Biochemist: The site on ferrous iron transport protein A from Clostridia puts a greasy loop beside acidic and basic side chains. How does an antibody cover one while satisfying the others?

Target: MRHIEKECTLNRLANGESGVVERIELTGRTKRRLIEMGITPGTQVYVRKRAPLGDPIEIMLRGYTLTIRGEDAMHIHVKGGDR

Starting antibody Fv: VH: DVQLQESGPSLVKPSQTLSLTCSVTGDSSTFPAWSWIRKFPGNRLEYMGFVTYEGNAGYNPSLKSRISITRDTSKNQYYLDLNSVTTEDTATYYCANGLLGYWGQGTLVTVSA VL: DIVLTQSPATLSVTPGNSVSLSCRASQSVIDYLHWYQQKSHESPRLLIKYASDRASGIPSRFSGSGSGTDFTLSINSVETEDFGMYFCQQGINSLLTFGGGTKLEIK

Structural biologist: Every structure and binding outcome here is a prediction, with nothing measured. Numbering is sequential along each chain; H: and L: mark the antibody's heavy and light chains, and unprefixed residues are the target's. Initially, H:Ala33, H:Phe50, H:Leu99 and L:Leu96 surround the loop's Leu53, while light-chain tyrosines and charged residues meet Asp55, Arg69 and Glu71.

Biochemist: What does H:p.Ala33Trp + L:p.Asp31Glu do?

Structural biologist: It is predicted to be strongly deleterious, with no reliable binding pose. H:Ala33 in CDR-H1 rests against Leu53, where an indole may not fit. L:Asp31 in CDR-L1 forms a salt bridge with Arg69, and glutamate keeps the charge but lengthens its reach. Either could be responsible.

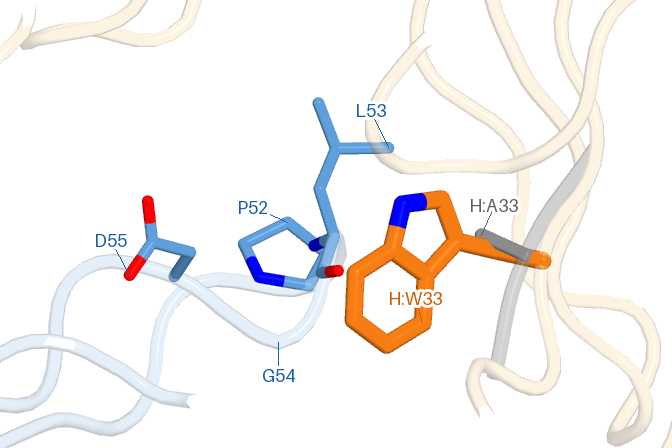
H:p.Ala33Trp overlaid on the earlier pose near Pro52, Leu53 and Asp55, with the old side chain gray, the new one orange and target residues blue. Throughout, dashed lines are the polar contacts of just the one model drawn; some don't hold up in repeat predictions, and the text doesn't count them.

Biochemist: And H:p.Phe50Trp + L:p.Tyr32Met?

Structural biologist: This is expected to be a weaker binder than the starting design. In CDR-H2, tryptophan keeps phenylalanine's contacts with Pro52 and Leu53. L:Tyr32 lies against Asp55, Pro56, Thr67 and Arg69 and hydrogen-bonds to the backbone of Ile68 and Arg69. Methionine touches only Pro56 and Arg69, and those lost polar contacts plausibly matter.

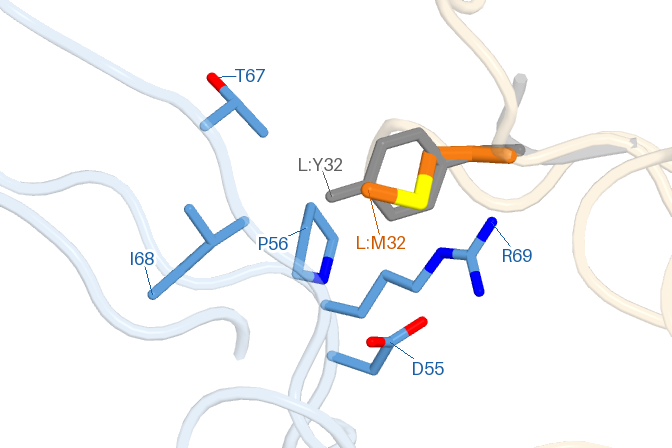
L:p.Tyr32Met beside Asp55, Pro56, Thr67, Ile68 and Arg69.

Biochemist: What about H:p.Ser35Tyr + L:p.Tyr50Lys?

Structural biologist: The prediction is strongly deleterious, and the placement becomes uncertain. H:Ser35 only grazes Leu53, but tyrosine needs far more room. L:Tyr50 in CDR-L2 hydrogen-bonds to Asp55 and lies against Arg69 and Glu71. Lysine might suit the acids, yet it gives up the ring and brings positive charge near Arg69.

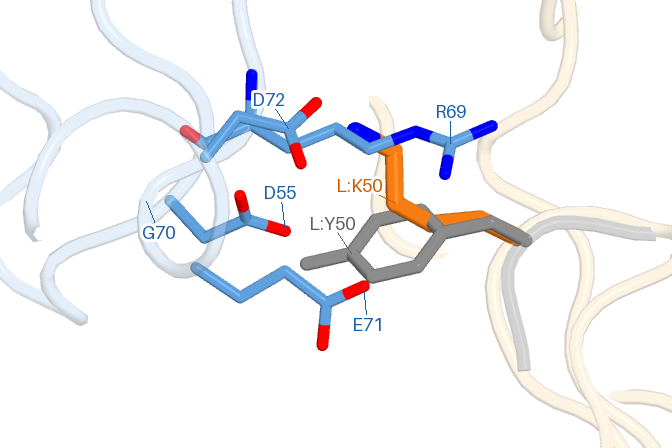
L:p.Tyr50Lys overlaid on the earlier pose near Asp55, Arg69 and Glu71.

Biochemist: Suppose the pairing is H:p.Ser35Tyr + L:p.Gly91Arg?

Structural biologist: Expect a much weaker binder, with no dependable pose. L:Gly91 in CDR-L3 brushes Asp55 and Pro56. Arginine could pair with the acid, but may lack the space. Both designs with H:Tyr35 fare badly, though neither isolates it.

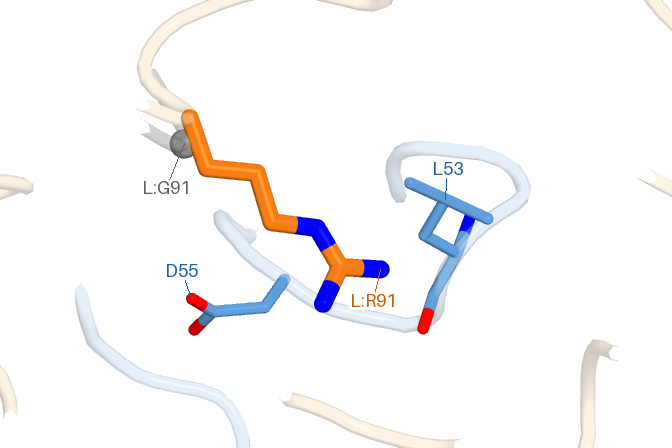
L:p.Gly91Arg overlaid on the earlier pose near Leu53 and Asp55.

Biochemist: How does L:p.Gly91Asp + L:p.Ser94Asp fare?

Structural biologist: It is predicted to be severely deleterious, and no convincing complex emerges. One carboxylate replaces the glycine near Asp55, inviting repulsion. The other replaces a serine touching Pro52, whose nonpolar ring offers a charge no partner.

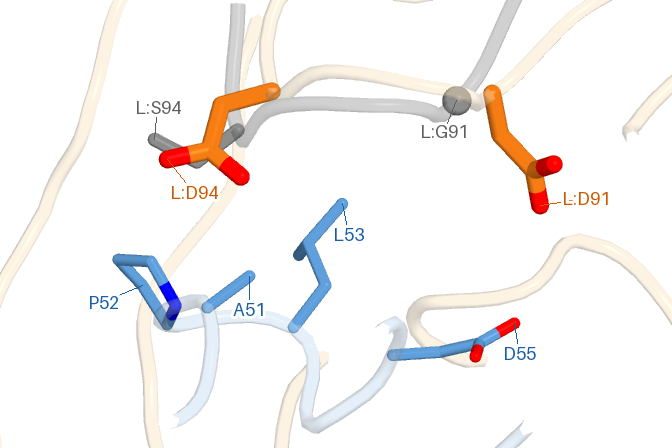
L:p.Gly91Asp + L:p.Ser94Asp with Ala51, Pro52, Leu53 and Asp55.

Biochemist: And H:p.Ala33Met + L:p.Ile92Leu?

Structural biologist: A much weaker binder is expected, its pose unresolved. Methionine suits Leu53 chemically but is considerably longer than alanine, so crowding is possible. L:Ile92 scarcely reaches Pro56, though moving its branch point could disturb CDR-L3.

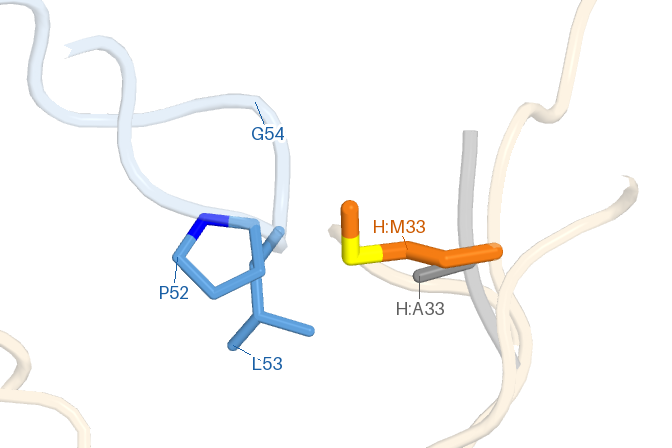
H:p.Ala33Met overlaid on the earlier pose near Pro52, Leu53 and Gly54.

Biochemist: What happens with H:p.Thr52Gly + L:p.Leu96Val?

Structural biologist: That is predicted to be highly deleterious, with no trustworthy pose. H:Thr52 touches Pro52, and L:Leu96 touches Leu53. Both changes shorten side chains, probably leaving the hydrophobic loop less well covered.

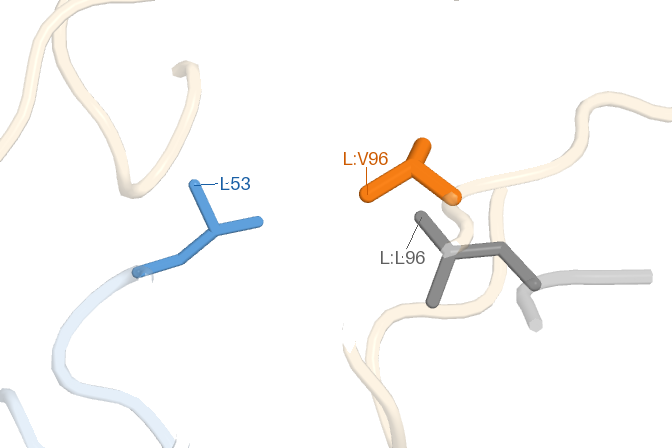
L:p.Leu96Val beside Leu53.

Biochemist: What about H:p.Pro32Gly + H:p.Asn97Ser?

Structural biologist: It is predicted to be beneficial and becomes the current lead. H:Pro32 only skims Pro52, Leu53 and Gly54, and the glycine has no persistent target contact. Neither residue at H:97 in CDR-H3 has one either. Elsewhere, H:Thr30 reaches Met74 and L:Ser94 hydrogen-bonds to the Leu53 backbone, while H:Ala33 and H:Thr52 lose their packing. Removing proline's constraint may let CDR-H1 resettle, but the two changes are not separated.

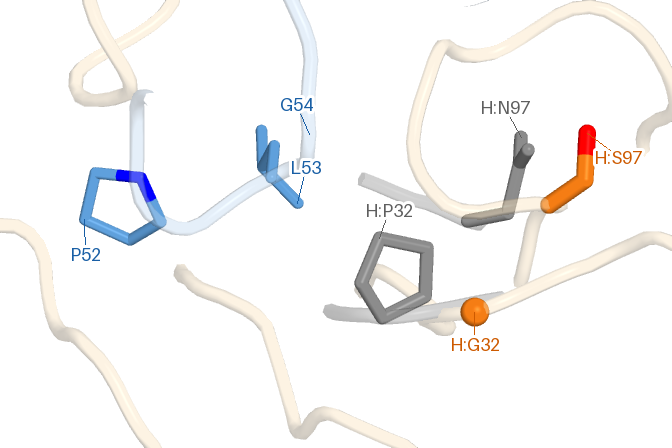
H:p.Pro32Gly + H:p.Asn97Ser with Pro52, Leu53 and Gly54.

Biochemist: On that background, what does H:p.Phe50Tyr + L:p.Tyr32His do?

Structural biologist: It is expected to be a far weaker binder than the current lead, with no settled pose. The added hydroxyl at H:50 brings polarity near Pro52 and Leu53. Histidine at L:32 is shorter than tyrosine and may not reproduce its broad packing or its hydrogen bond to the Ile68 backbone.

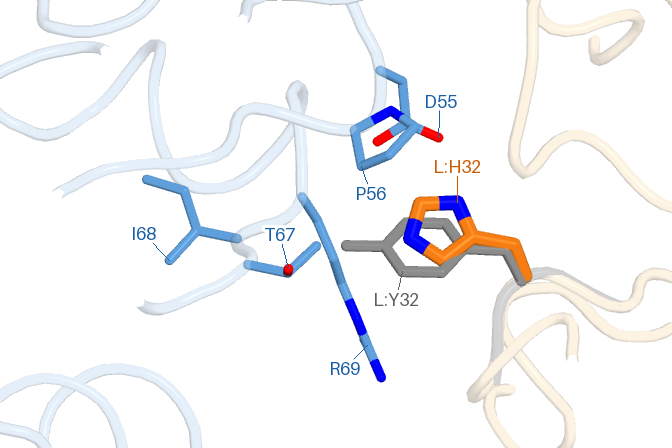
L:p.Tyr32His overlaid on the earlier pose near Asp55, Pro56, Ile68 and Arg69.

Biochemist: And L:p.Tyr32Ile + L:p.Tyr50Lys?

Structural biologist: Strongly deleterious is the prediction, and the docking is unreliable. Both tyrosines lie against Asp55 and Arg69, and each supplies a hydrogen bond. Neither replacement offers a flat ring with a hydroxyl, which this charged surface seems to favor.

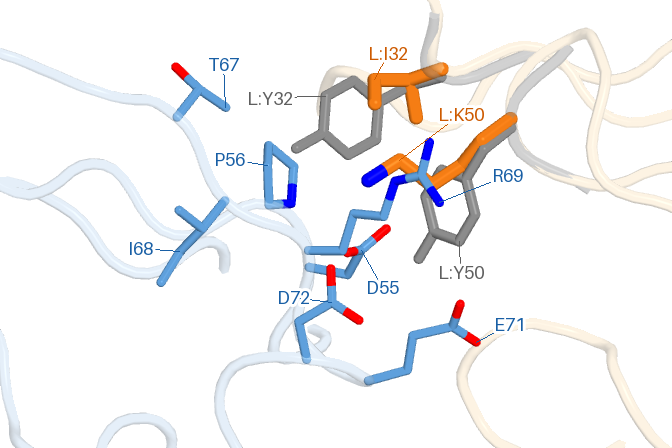
L:p.Tyr32Ile + L:p.Tyr50Lys overlaid on the earlier pose near Asp55, Pro56, Arg69 and Glu71.

Biochemist: How about H:p.Glu54Gln + L:p.Lys49His?

Structural biologist: This is expected to be a stronger binder, and both changes join the current lead. H:Glu54 in CDR-H2 has no lasting contact, whereas glutamine, whose amide can donate as well as accept, hydrogen-bonds to the Arg12 backbone. At framework position L:49, histidine stays against Glu71 but gives up lysine's salt bridge. The backbones of H:Ser28 and H:Ser29 also bond to Arg12, and H:Thr30 moves from Met74 to Thr9. These gains may outweigh the lost bridge and the lost bond from L:Tyr32 to Ile68.

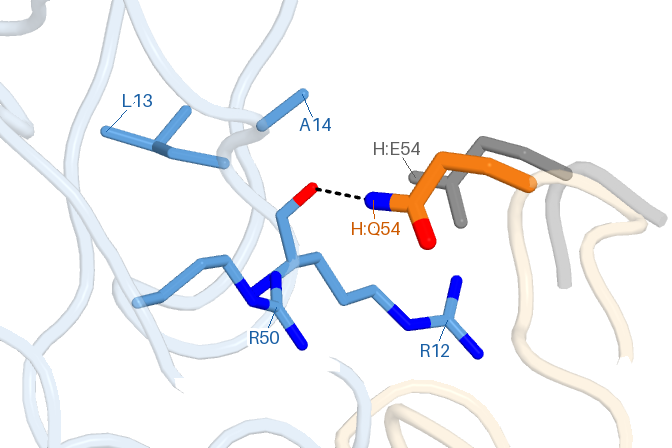
H:p.Glu54Gln near Arg12, Leu13, Ala14 and Arg50, with the old binder overlaid on the new pose.

Biochemist: What comes of H:p.Phe50Met + H:p.Tyr53Trp?

Structural biologist: It is predicted to be strongly deleterious relative to the current lead. Methionine still touches Pro52 and Leu53, and tryptophan rests on Arg12 as tyrosine does. L:Ser94 loses its bond to the Leu53 backbone, but H:Ala33 and H:Leu99 gain packing. The contacts do not explain so large a drop.

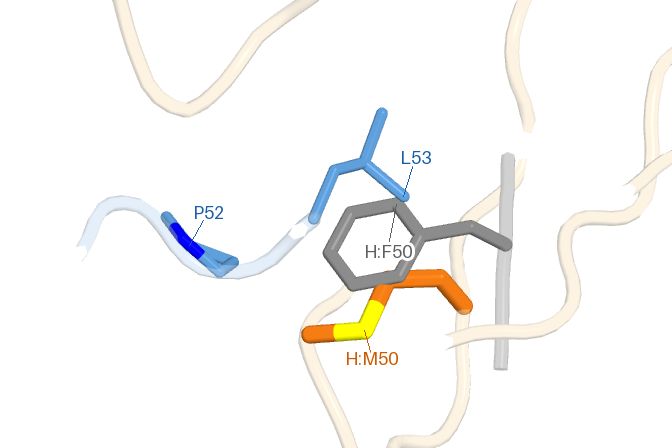
H:p.Phe50Met beside Pro52 and Leu53.

Biochemist: And H:p.Ala33Phe + L:p.Leu96Pro?

Structural biologist: A far weaker binder is expected, without a credible pose. H:Ala33 now only brushes Leu53, yet a phenyl ring may still be too large. Proline at L:96 removes leucine's reach toward Leu53 and constrains the backbone.

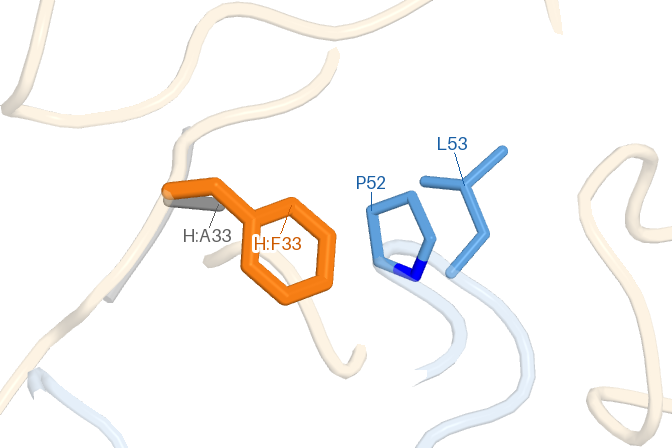
H:p.Ala33Phe beside Pro52 and Leu53.

Biochemist: What about H:p.Phe31Tyr + L:p.Tyr50Arg?

Structural biologist: The pair is predicted to be severely deleterious, leaving the pose in doubt. H:Phe31 lies against Met74 and bonds through its backbone to Arg12, so a hydroxyl could disturb a nonpolar contact. L:Tyr50 hydrogen-bonds to Asp55 and the Glu71 backbone; arginine there, like lysine, may be repelled by Arg69.

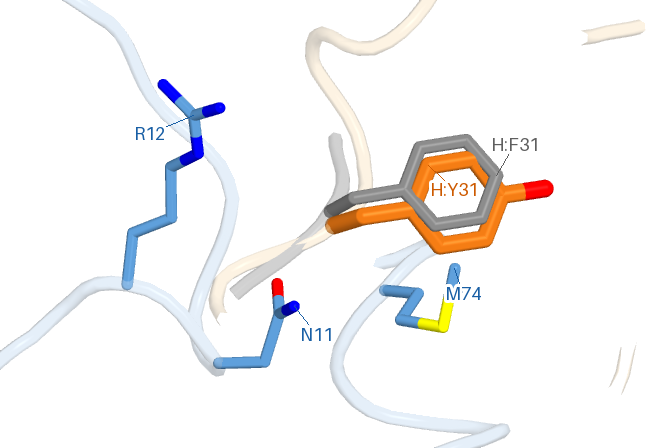
H:p.Phe31Tyr overlaid on the earlier pose near Asn11, Arg12 and Met74.

Biochemist: And H:p.Gly32Pro + L:p.His49Lys?

Structural biologist: Restoring these two starting residues is expected to give a much weaker binder. Lysine regains its salt bridge with Glu71, though L:Asp53 now sits close to that same acid. H:32 shifts from skimming Asn11 and Arg12 back toward Pro52 and Leu53. H:Ser28 and H:Ser29 lose their bonds to Arg12, and H:Thr30 loses its packing on Thr9. That suggests the CDR-H1 arrangement matters more than the bridge, although the reversals are not separated.

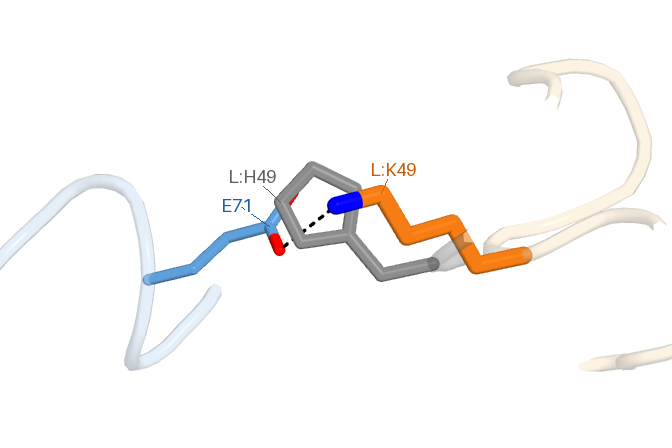
L:p.His49Lys beside Glu71.

Biochemist: Which design comes out best overall?

Structural biologist: The one carrying H:p.Pro32Gly + H:p.Glu54Gln + H:p.Asn97Ser + L:p.Lys49His. It is expected to be a much stronger binder than the start, and its interface is confidently modelled.

Final antibody Fv: VH: DVQLQESGPSLVKPSQTLSLTCSVTGDSSTFGAWSWIRKFPGNRLEYMGFVTYQGNAGYNPSLKSRISITRDTSKNQYYLDLNSVTTEDTATYYCASGLLGYWGQGTLVTVSA VL: DIVLTQSPATLSVTPGNSVSLSCRASQSVIDYLHWYQQKSHESPRLLIHYASDRASGIPSRFSGSGSGTDFTLSINSVETEDFGMYFCQQGINSLLTFGGGTKLEIK

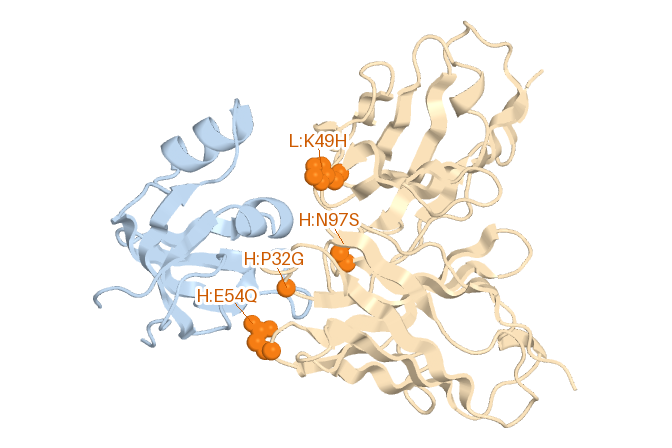
The final complex, with the target pale blue, the binder pale orange and side chains that differ from the start as orange spheres.

Biochemist: So what does this target want from a binder?

Structural biologist: The predictions favor nonpolar cover for Pro52 and Leu53 from H:Phe50, H:Leu99 and L:Leu96, with L:Ser94 bonding to the loop's backbone. Around Asp55, Arg69 and Glu71, they favor tyrosines at L:32 and L:50, aspartates at L:31 and L:53 pairing with Arg69, and L:His49 against Glu71. They also favor a CDR-H1 with glycine at H:32, whose backbone hydrogen-bonds to Thr9, Asn11 and Arg12, supported by H:Phe31 on Met74 and by H:Tyr53 and H:Gln54 at Arg12.

They disfavor designs with bulk at H:33 or H:35, charge at L:91 or L:94, a shortened L:96, or replacements for H:Phe50 or either light-chain tyrosine. Since the changes all come in pairs, each single-position preference remains an inference.